The target was a sulfurtransferase TusA family protein from Acinetobacter.

Target sequence: MENMDLGRINLQGLRCPIPILRIKRMLKNNSDLKNLEVITDHLDVVKDIYLFCQKNEYGCVDQRINDTEFLIVIKI

Starting antibody Fv, numbered sequentially along each chain: VH: QVQLVQSGAEVKKPGASVKVSCKAFGYTFNNNRIHWVRQAPGQGLEWVGWIDTGSGETNYAQKFQGRVTMTRDTSISTAYMELSRLRSDDTAVYYCARISVNRGLKVIWGQGTMVTVSS VL: DIQMTQSPSSVSASVGDRVTIACRASESISDFLNWYQQRPGKAPQLLIYAADILASGVPSRFSGSGSGTDFTLTINSLQPEDFATYYCQQTKDDSWTFGGGTKLEIK

Backbone model:
Amino acid sequence: MENMDLGRINLQGLRCPIPILRIKRMLKNNSDLKNLEVITDHLDVVKDIYLFCQKNEYGCVDQRINDTEFLIVIKI
Amino acid sequence: QVQLVQSGAEVKKPGASVKVSCKAFGYTFNNNRIHWVRQAPGQGLEWVGWIDTGSGETNYAQKFQGRVTMTRDTSISTAYMELSRLRSDDTAVYYCARISVNRGLKVIWGQGTMVTVSS
Amino acid sequence: DIQMTQSPSSVSASVGDRVTIACRASESISDFLNWYQQRPGKAPQLLIYAADILASGVPSRFSGSGSGTDFTLTINSLQPEDFATYYCQQTKDDSWTFGGGTKLEIK
Repeated sequence: MENMDLGRINLQGLRCPIPILRIKRMLKNNSDLKNLEVITDHLDVVKDIYLFCQKNEYGCVDQRINDTEFLIVIKI
Repeated sequence: QVQLVQSGAEVKKPGASVKVSCKAFGYTFNNNRIHWVRQAPGQGLEWVGWIDTGSGETNYAQKFQGRVTMTRDTSISTAYMELSRLRSDDTAVYYCARISVNRGLKVIWGQGTMVTVSS
Repeated sequence: DIQMTQSPSSVSASVGDRVTIACRASESISDFLNWYQQRPGKAPQLLIYAADILASGVPSRFSGSGSGTDFTLTINSLQPEDFATYYCQQTKDDSWTFGGGTKLEIK
């Protein structure tokens, strides 16, 4: 509740290029975020997020929560 | 509201087996990982393993390989952990737990099941 | 297997003190590190995930830091309700590994 520097976005069911576009929009509209949590259900999206993070020099960690949920934390 | 409710306390003799249940309420049971963690009296937390409730896939800590079996019954939203060839150092509280990410990362724990192994 | 070493195993401190608890992984786990608080007779509760992100409802006096192999939990103004045992946990693998715990006792 007091984590105003933390954003969250659920991208399950979405495939490239939509997830990266949504992440870019979220970051543009919320320029003060320090962390963005992303939920996805597809490994290709996880890989795209890693490439996006590498390109922008963001930190990026992911973990598999279950068969249908991957959590990625983008550290800005 | 997500809740995990576990079966009651058990007292067992060495060499026996115990089967602890963990029933889920307030969410879709399938496609979840249910983790099992135990804690001996006065000791730390020890991960036993997980079961994926949809696929039935399991992952056990090496210490328990060969003695633990995790199963589930999707018709009653219940996961099970069975530990065989019990010894006194298996005396512990056994917890089930799952991760939720929909409103930030949370870990939801069952209330714990005390298993006592004594001669 | 990744091993997690916690220190100290216990600490006594006064209300208002700053307390730090350390956790070391046997190999790099990047930021895949959680912290839990466990009060007597209760299940553990998540305090911090991804090394430094506060879980919902956790007071801002708690903070986490570190990356790779060395991690720290800090309580910046110890309150009476903070006496508990604290555990770190690696989450890099599909498995969980906990540290041995740090018991915090309030003087």

All structures and binding effects described here came from computation, not measurement.

## Round 1: heavy-chain N32H

Heavy-chain N32H replaced a CDR-H1 asparagine that only grazed target N66. Predicted binding was about unchanged, and the starting Fv remained the working design. Histidine made the same marginal contact, so the exchange probably had little to add or remove.

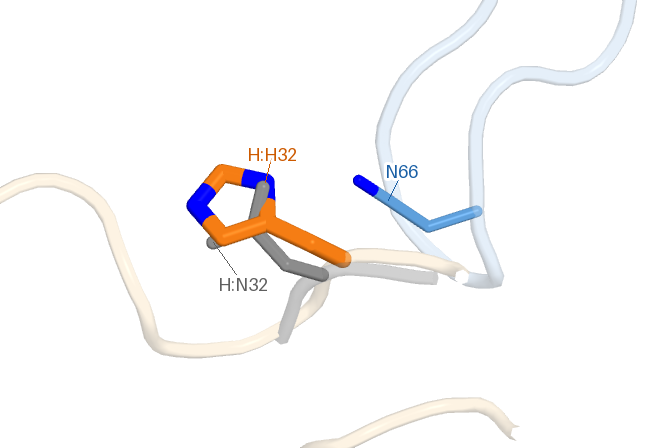
Heavy-chain N32H near target N66, with the old side chain gray, the new one orange and the target residue blue. Only one of the repeated predictions is pictured each time, with dashes for its possible hydrogen bonds; only those that persist from model to model count as bonds in the text.

## Round 2: light-chain Y49F

Light-chain Y49F removed the hydroxyl from a framework tyrosine that lay against target E37 and hydrogen-bonded to it. The modelled strength of binding shrank, and tyrosine stayed. The variant could not be placed reliably on the target, but the missing hydrogen-bond donor was a plausible cause.

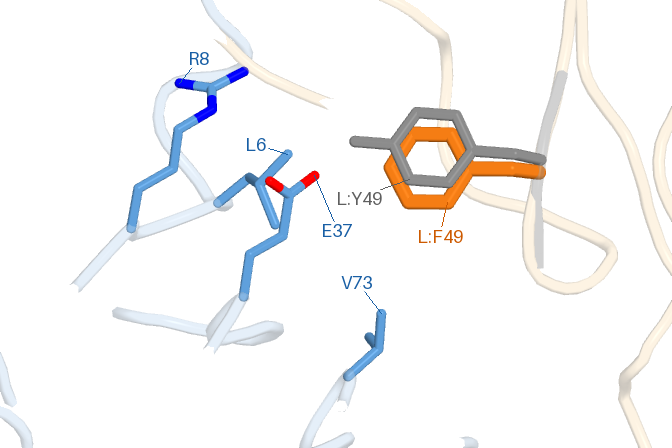
Light-chain Y49F with target L6, R8, E37 and V73.

## Round 3: light-chain T91N

Light-chain T91N changed a CDR-L3 threonine that scarcely reached target Q63. In short, the prediction was better binding, and the mutation entered the working design.

Asparagine hydrogen-bonded to target Q63, probably because its amide reached farther than the threonine hydroxyl. Shifts elsewhere may also have helped. Heavy-chain R33 gained a salt bridge to target D67 and a backbone-to-backbone hydrogen bond with target I65. Heavy-chain V101 gained a backbone hydrogen bond to target R8 while losing contact with target I39.

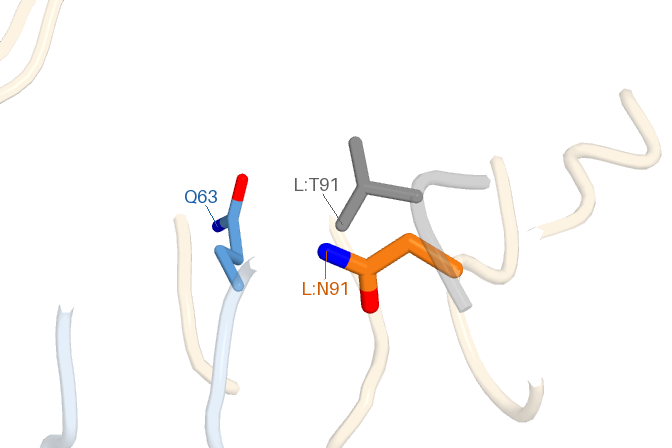
Light-chain T91N with target Q63.

## Round 4: heavy-chain N32Y

Heavy-chain N32Y put an aromatic ring where asparagine now brushed target I65 and N66. It left the Fv a weaker predicted binder and was set aside. Tyrosine touched the same residues just as lightly, so the contacts did not explain the decline.

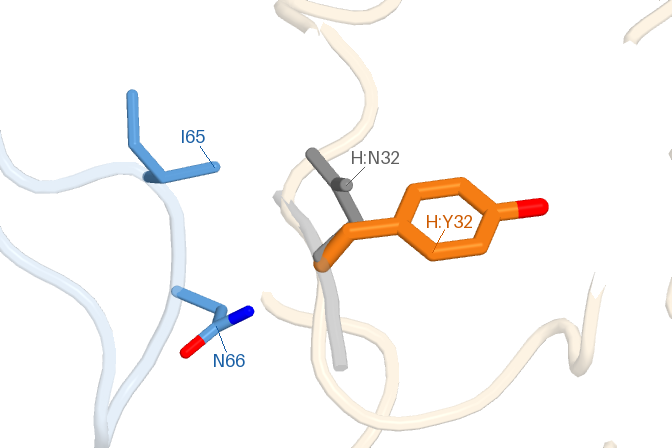
Heavy-chain N32Y with target I65 and N66.

## Round 5: heavy-chain R33Y

Heavy-chain R33Y replaced a CDR-H1 arginine that lay along target R64, I65 and N66, close to the like charge of R64 but salt-bridged to target D67. The variant likely ranked below the working design in computed binding and was dropped.

Tyrosine preserved the packing and the backbone bond to target I65, but not the salt bridge. Attraction to target D67 apparently outweighed any repulsion from target R64.

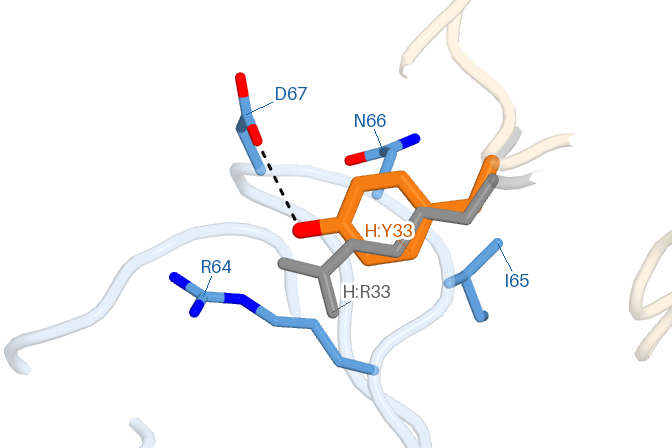
Heavy-chain R33Y with target R64, I65, N66 and D67.

## Round 6: light-chain I53K

Light-chain I53K introduced a charge in CDR-L2, where isoleucine rested against target L6 and N35. Against the working design, it lost heavily on predicted binding and was discarded. No dependable model of the complex emerged. A flexible, charged lysine may have been a poor substitute for a branched hydrocarbon beside the target's leucine.

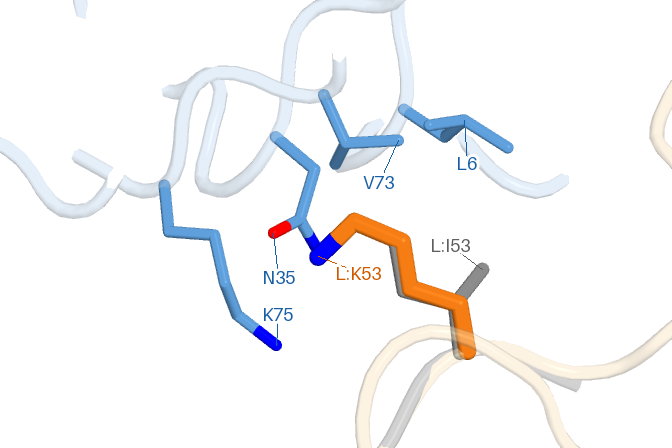
Light-chain I53K laid onto the earlier design's pose, with target L6, N35, V73 and K75.

## Round 7: heavy-chain N31K

Heavy-chain N31K altered a CDR-H1 residue that made a backbone hydrogen bond to target N66. Predicted binding improved, and lysine was carried forward.

The backbone bond persisted, and no new contact accounted for the gain. Longer-range attraction to acidic target residues such as E69 was one possibility.

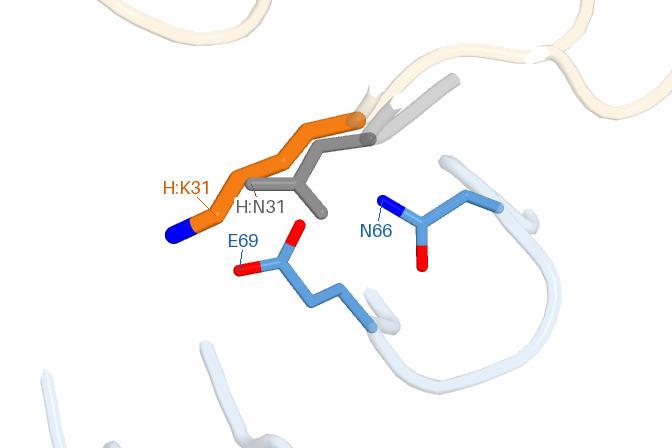
Heavy-chain N31K with target N66 and E69.

## Round 8: light-chain D31I

Light-chain D31I replaced a CDR-L1 aspartate that sat against target K75 and formed a salt bridge with it. The computed strength of binding fell sharply, so aspartate was retained.

Isoleucine touched target V61 and K75 but could not pair with the charge. Farther away, heavy-chain R33 lost its bonds to target I65 and D67, and heavy-chain V101 traded its bond to target R8 for contact with target I39. The added nonpolar contact seemed a poor return for these polar interactions.

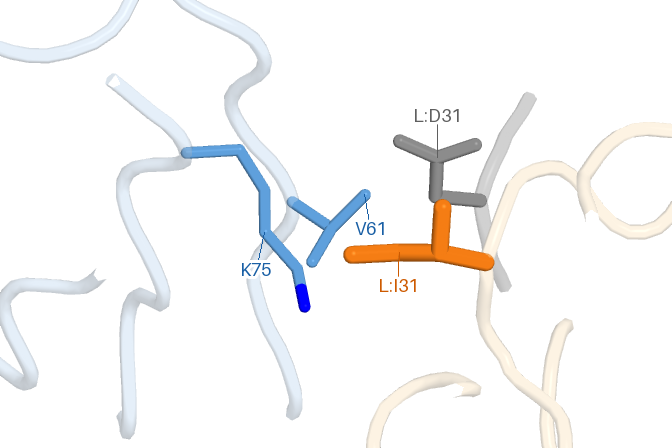
Light-chain D31I with target V61 and K75.

## Round 9: heavy-chain S55H

Heavy-chain S55H enlarged a CDR-H2 residue that hydrogen-bonded to target D67. The prediction came down to worse binding, and serine stayed.

Histidine also bonded to target D67 and pressed against it. However, heavy-chain R33 lost its salt bridge to that aspartate and its contact with target N66, while heavy-chain L105 parted from target Q63. The ring may have disturbed a site shared by several side chains.

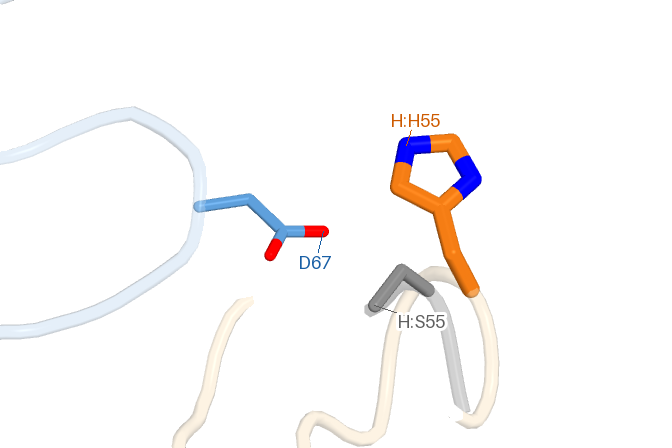
Heavy-chain S55H with target D67.

## Round 10: light-chain Y49E

Light-chain Y49E substituted glutamate for the tyrosine that contacted and hydrogen-bonded to target E37. It left the Fv a far weaker predicted binder and was not kept.

The bound arrangement was too uncertain to assign contacts. Like phenylalanine, glutamate lacked the hydroxyl donor, but it also gave up the ring and presumably brought negative charge near target E37, which could explain the larger penalty.

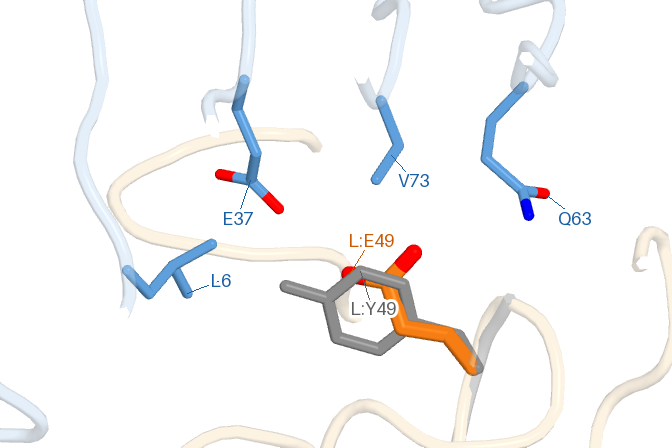
Light-chain Y49E laid onto the earlier design's pose, with target L6, E37, Q63 and V73.

## Round 11: heavy-chain R33Y

Heavy-chain R33Y recurred, now with heavy-chain K31 present. The arginine touched target N66, bonded to the backbone of target I65 and paired with target D67. The variant ranked far below the working design in modelled binding and was dropped.

Tyrosine kept only the contact with target N66. Bonds also disappeared between heavy-chain S55 and target D67, heavy-chain V101 and target R8, and light-chain D31 and target K75. Despite some new light-chain packing, the interface appeared to have loosened broadly.

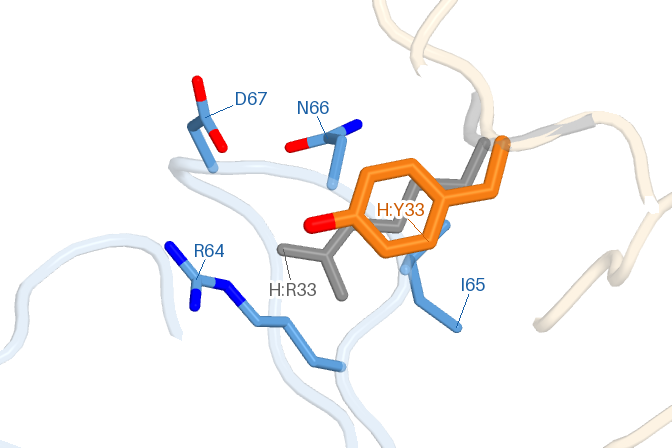
Heavy-chain R33Y beside target R64, I65, N66 and D67.

## Round 12: heavy-chain N32Y

Heavy-chain N32Y also recurred, replacing an asparagine that still only skimmed target I65 and N66. Against the working design, it won on predicted binding and was adopted.

Tyrosine now settled against target I65, plausibly burying nonpolar surface. The only sequence difference from round 4 was heavy-chain N31K, so the ring's value apparently depended on its neighbour.

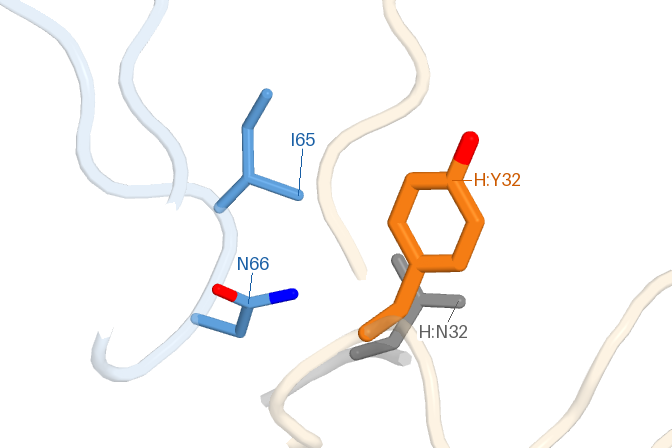
Heavy-chain N32Y beside target I65 and N66.

## Round 13: heavy-chain E57R

Heavy-chain E57R reversed the charge of a CDR-H2 glutamate lying near target D67. Computed binding improved, and the mutation joined the working design.

Arginine lay against target D67 and formed a salt bridge, probably turning a repulsion into an attraction. Light-chain Y49 also gained contact with target V73.

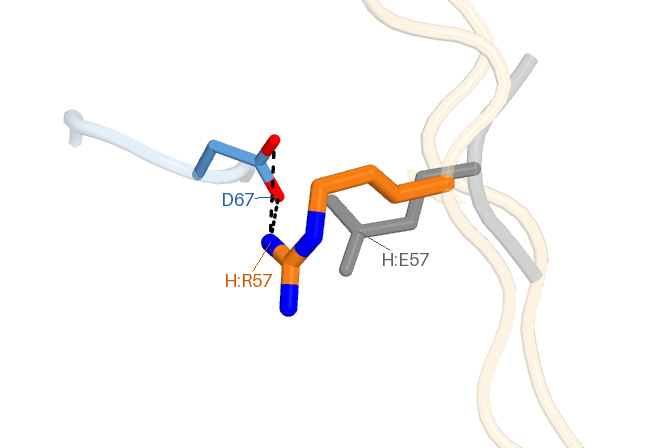
Heavy-chain E57R with target D67.

## Round 14: heavy-chain R33Y

Heavy-chain R33Y was next made with heavy-chain Y32 and R57 in place. The original arginine ran along target R64, I65 and N66 and still paired with target D67. The expected strength of binding dropped steeply, and arginine stayed.

Tyrosine kept the packing and backbone bond but offered target D67 a hydrogen bond in place of the salt bridge. Among other shifts, heavy-chain D52 and R57 lost their packing against target N66 and D67, respectively. A second arginine nearby evidently did not make the first dispensable.

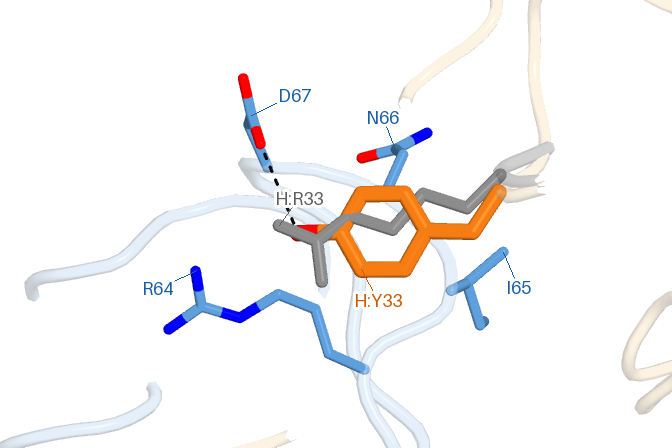
Heavy-chain R33Y alongside target R64, I65, N66 and D67.

## Round 15: heavy-chain R33H

Heavy-chain R33H put a smaller ring in place of the same arginine, which spanned target R64 through D67. In brief, worse binding was predicted, and the working design stood.

Histidine hydrogen-bonded to both the side chain and backbone of target D67 but lost the salt bridge and the packing against target I65. Being mostly neutral, it probably shared tyrosine's inability to replace the charge.

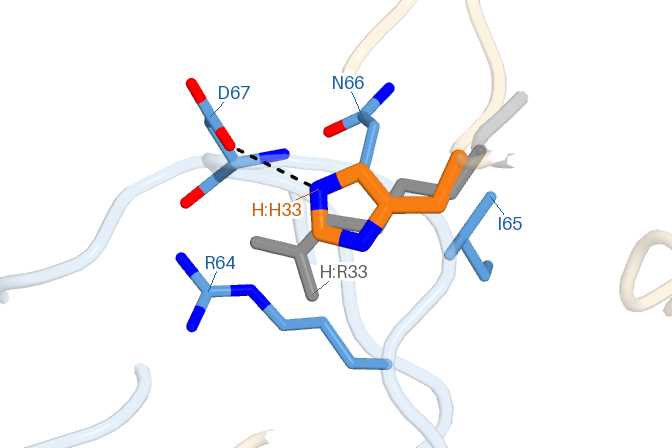
Heavy-chain R33H with target R64, I65, N66 and D67.

## The resulting design

The best design combined light-chain T91N with heavy-chain N31K+N32Y+E57R. Its predicted binding was far better than that of the starting Fv, and its interface was modelled with confidence.

Final sequence: VH: QVQLVQSGAEVKKPGASVKVSCKAFGYTFNKYRIHWVRQAPGQGLEWVGWIDTGSGRTNYAQKFQGRVTMTRDTSISTAYMELSRLRSDDTAVYYCARISVNRGLKVIWGQGTMVTVSS VL: DIQMTQSPSSVSASVGDRVTIACRASESISDFLNWYQQRPGKAPQLLIYAADILASGVPSRFSGSGSGTDFTLTINSLQPEDFATYYCQQNKDDSWTFGGGTKLEIK

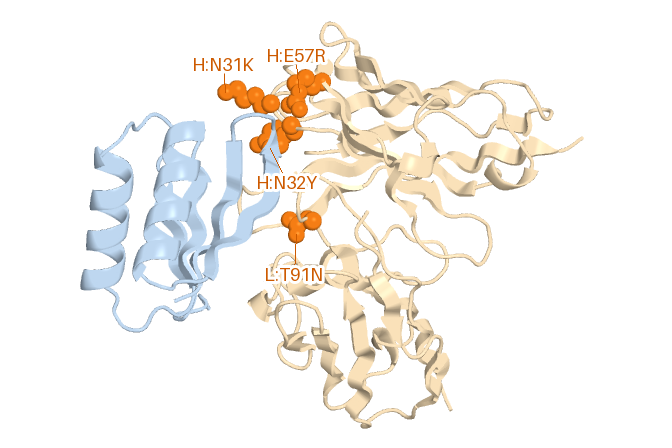
The whole final complex, with the target pale blue, the binder pale orange and the side chains that differ from the start as orange spheres.

The predictions favored charges matched to each part of the target. Around target D67, this meant arginines at heavy-chain 33 and 57 and a small hydrogen-bond donor at heavy-chain 55. Target K75 paired with light-chain D31 and D52, and target R64 with light-chain D94, although of these aspartates only D31 was varied.

They also favored an amide at light-chain 91 for target Q63, a tyrosine at light-chain 49 for target E37, and a nonpolar side chain at light-chain 53. Lysine was preferred at heavy-chain 31, and tyrosine at heavy-chain 32 only once that lysine was present. The changes to avoid, by these predictions, were trading salt bridges for neutral contacts, adding bulk at heavy-chain 55, removing the hydroxyl or adding an acid at light-chain 49, and placing lysine at light-chain 53.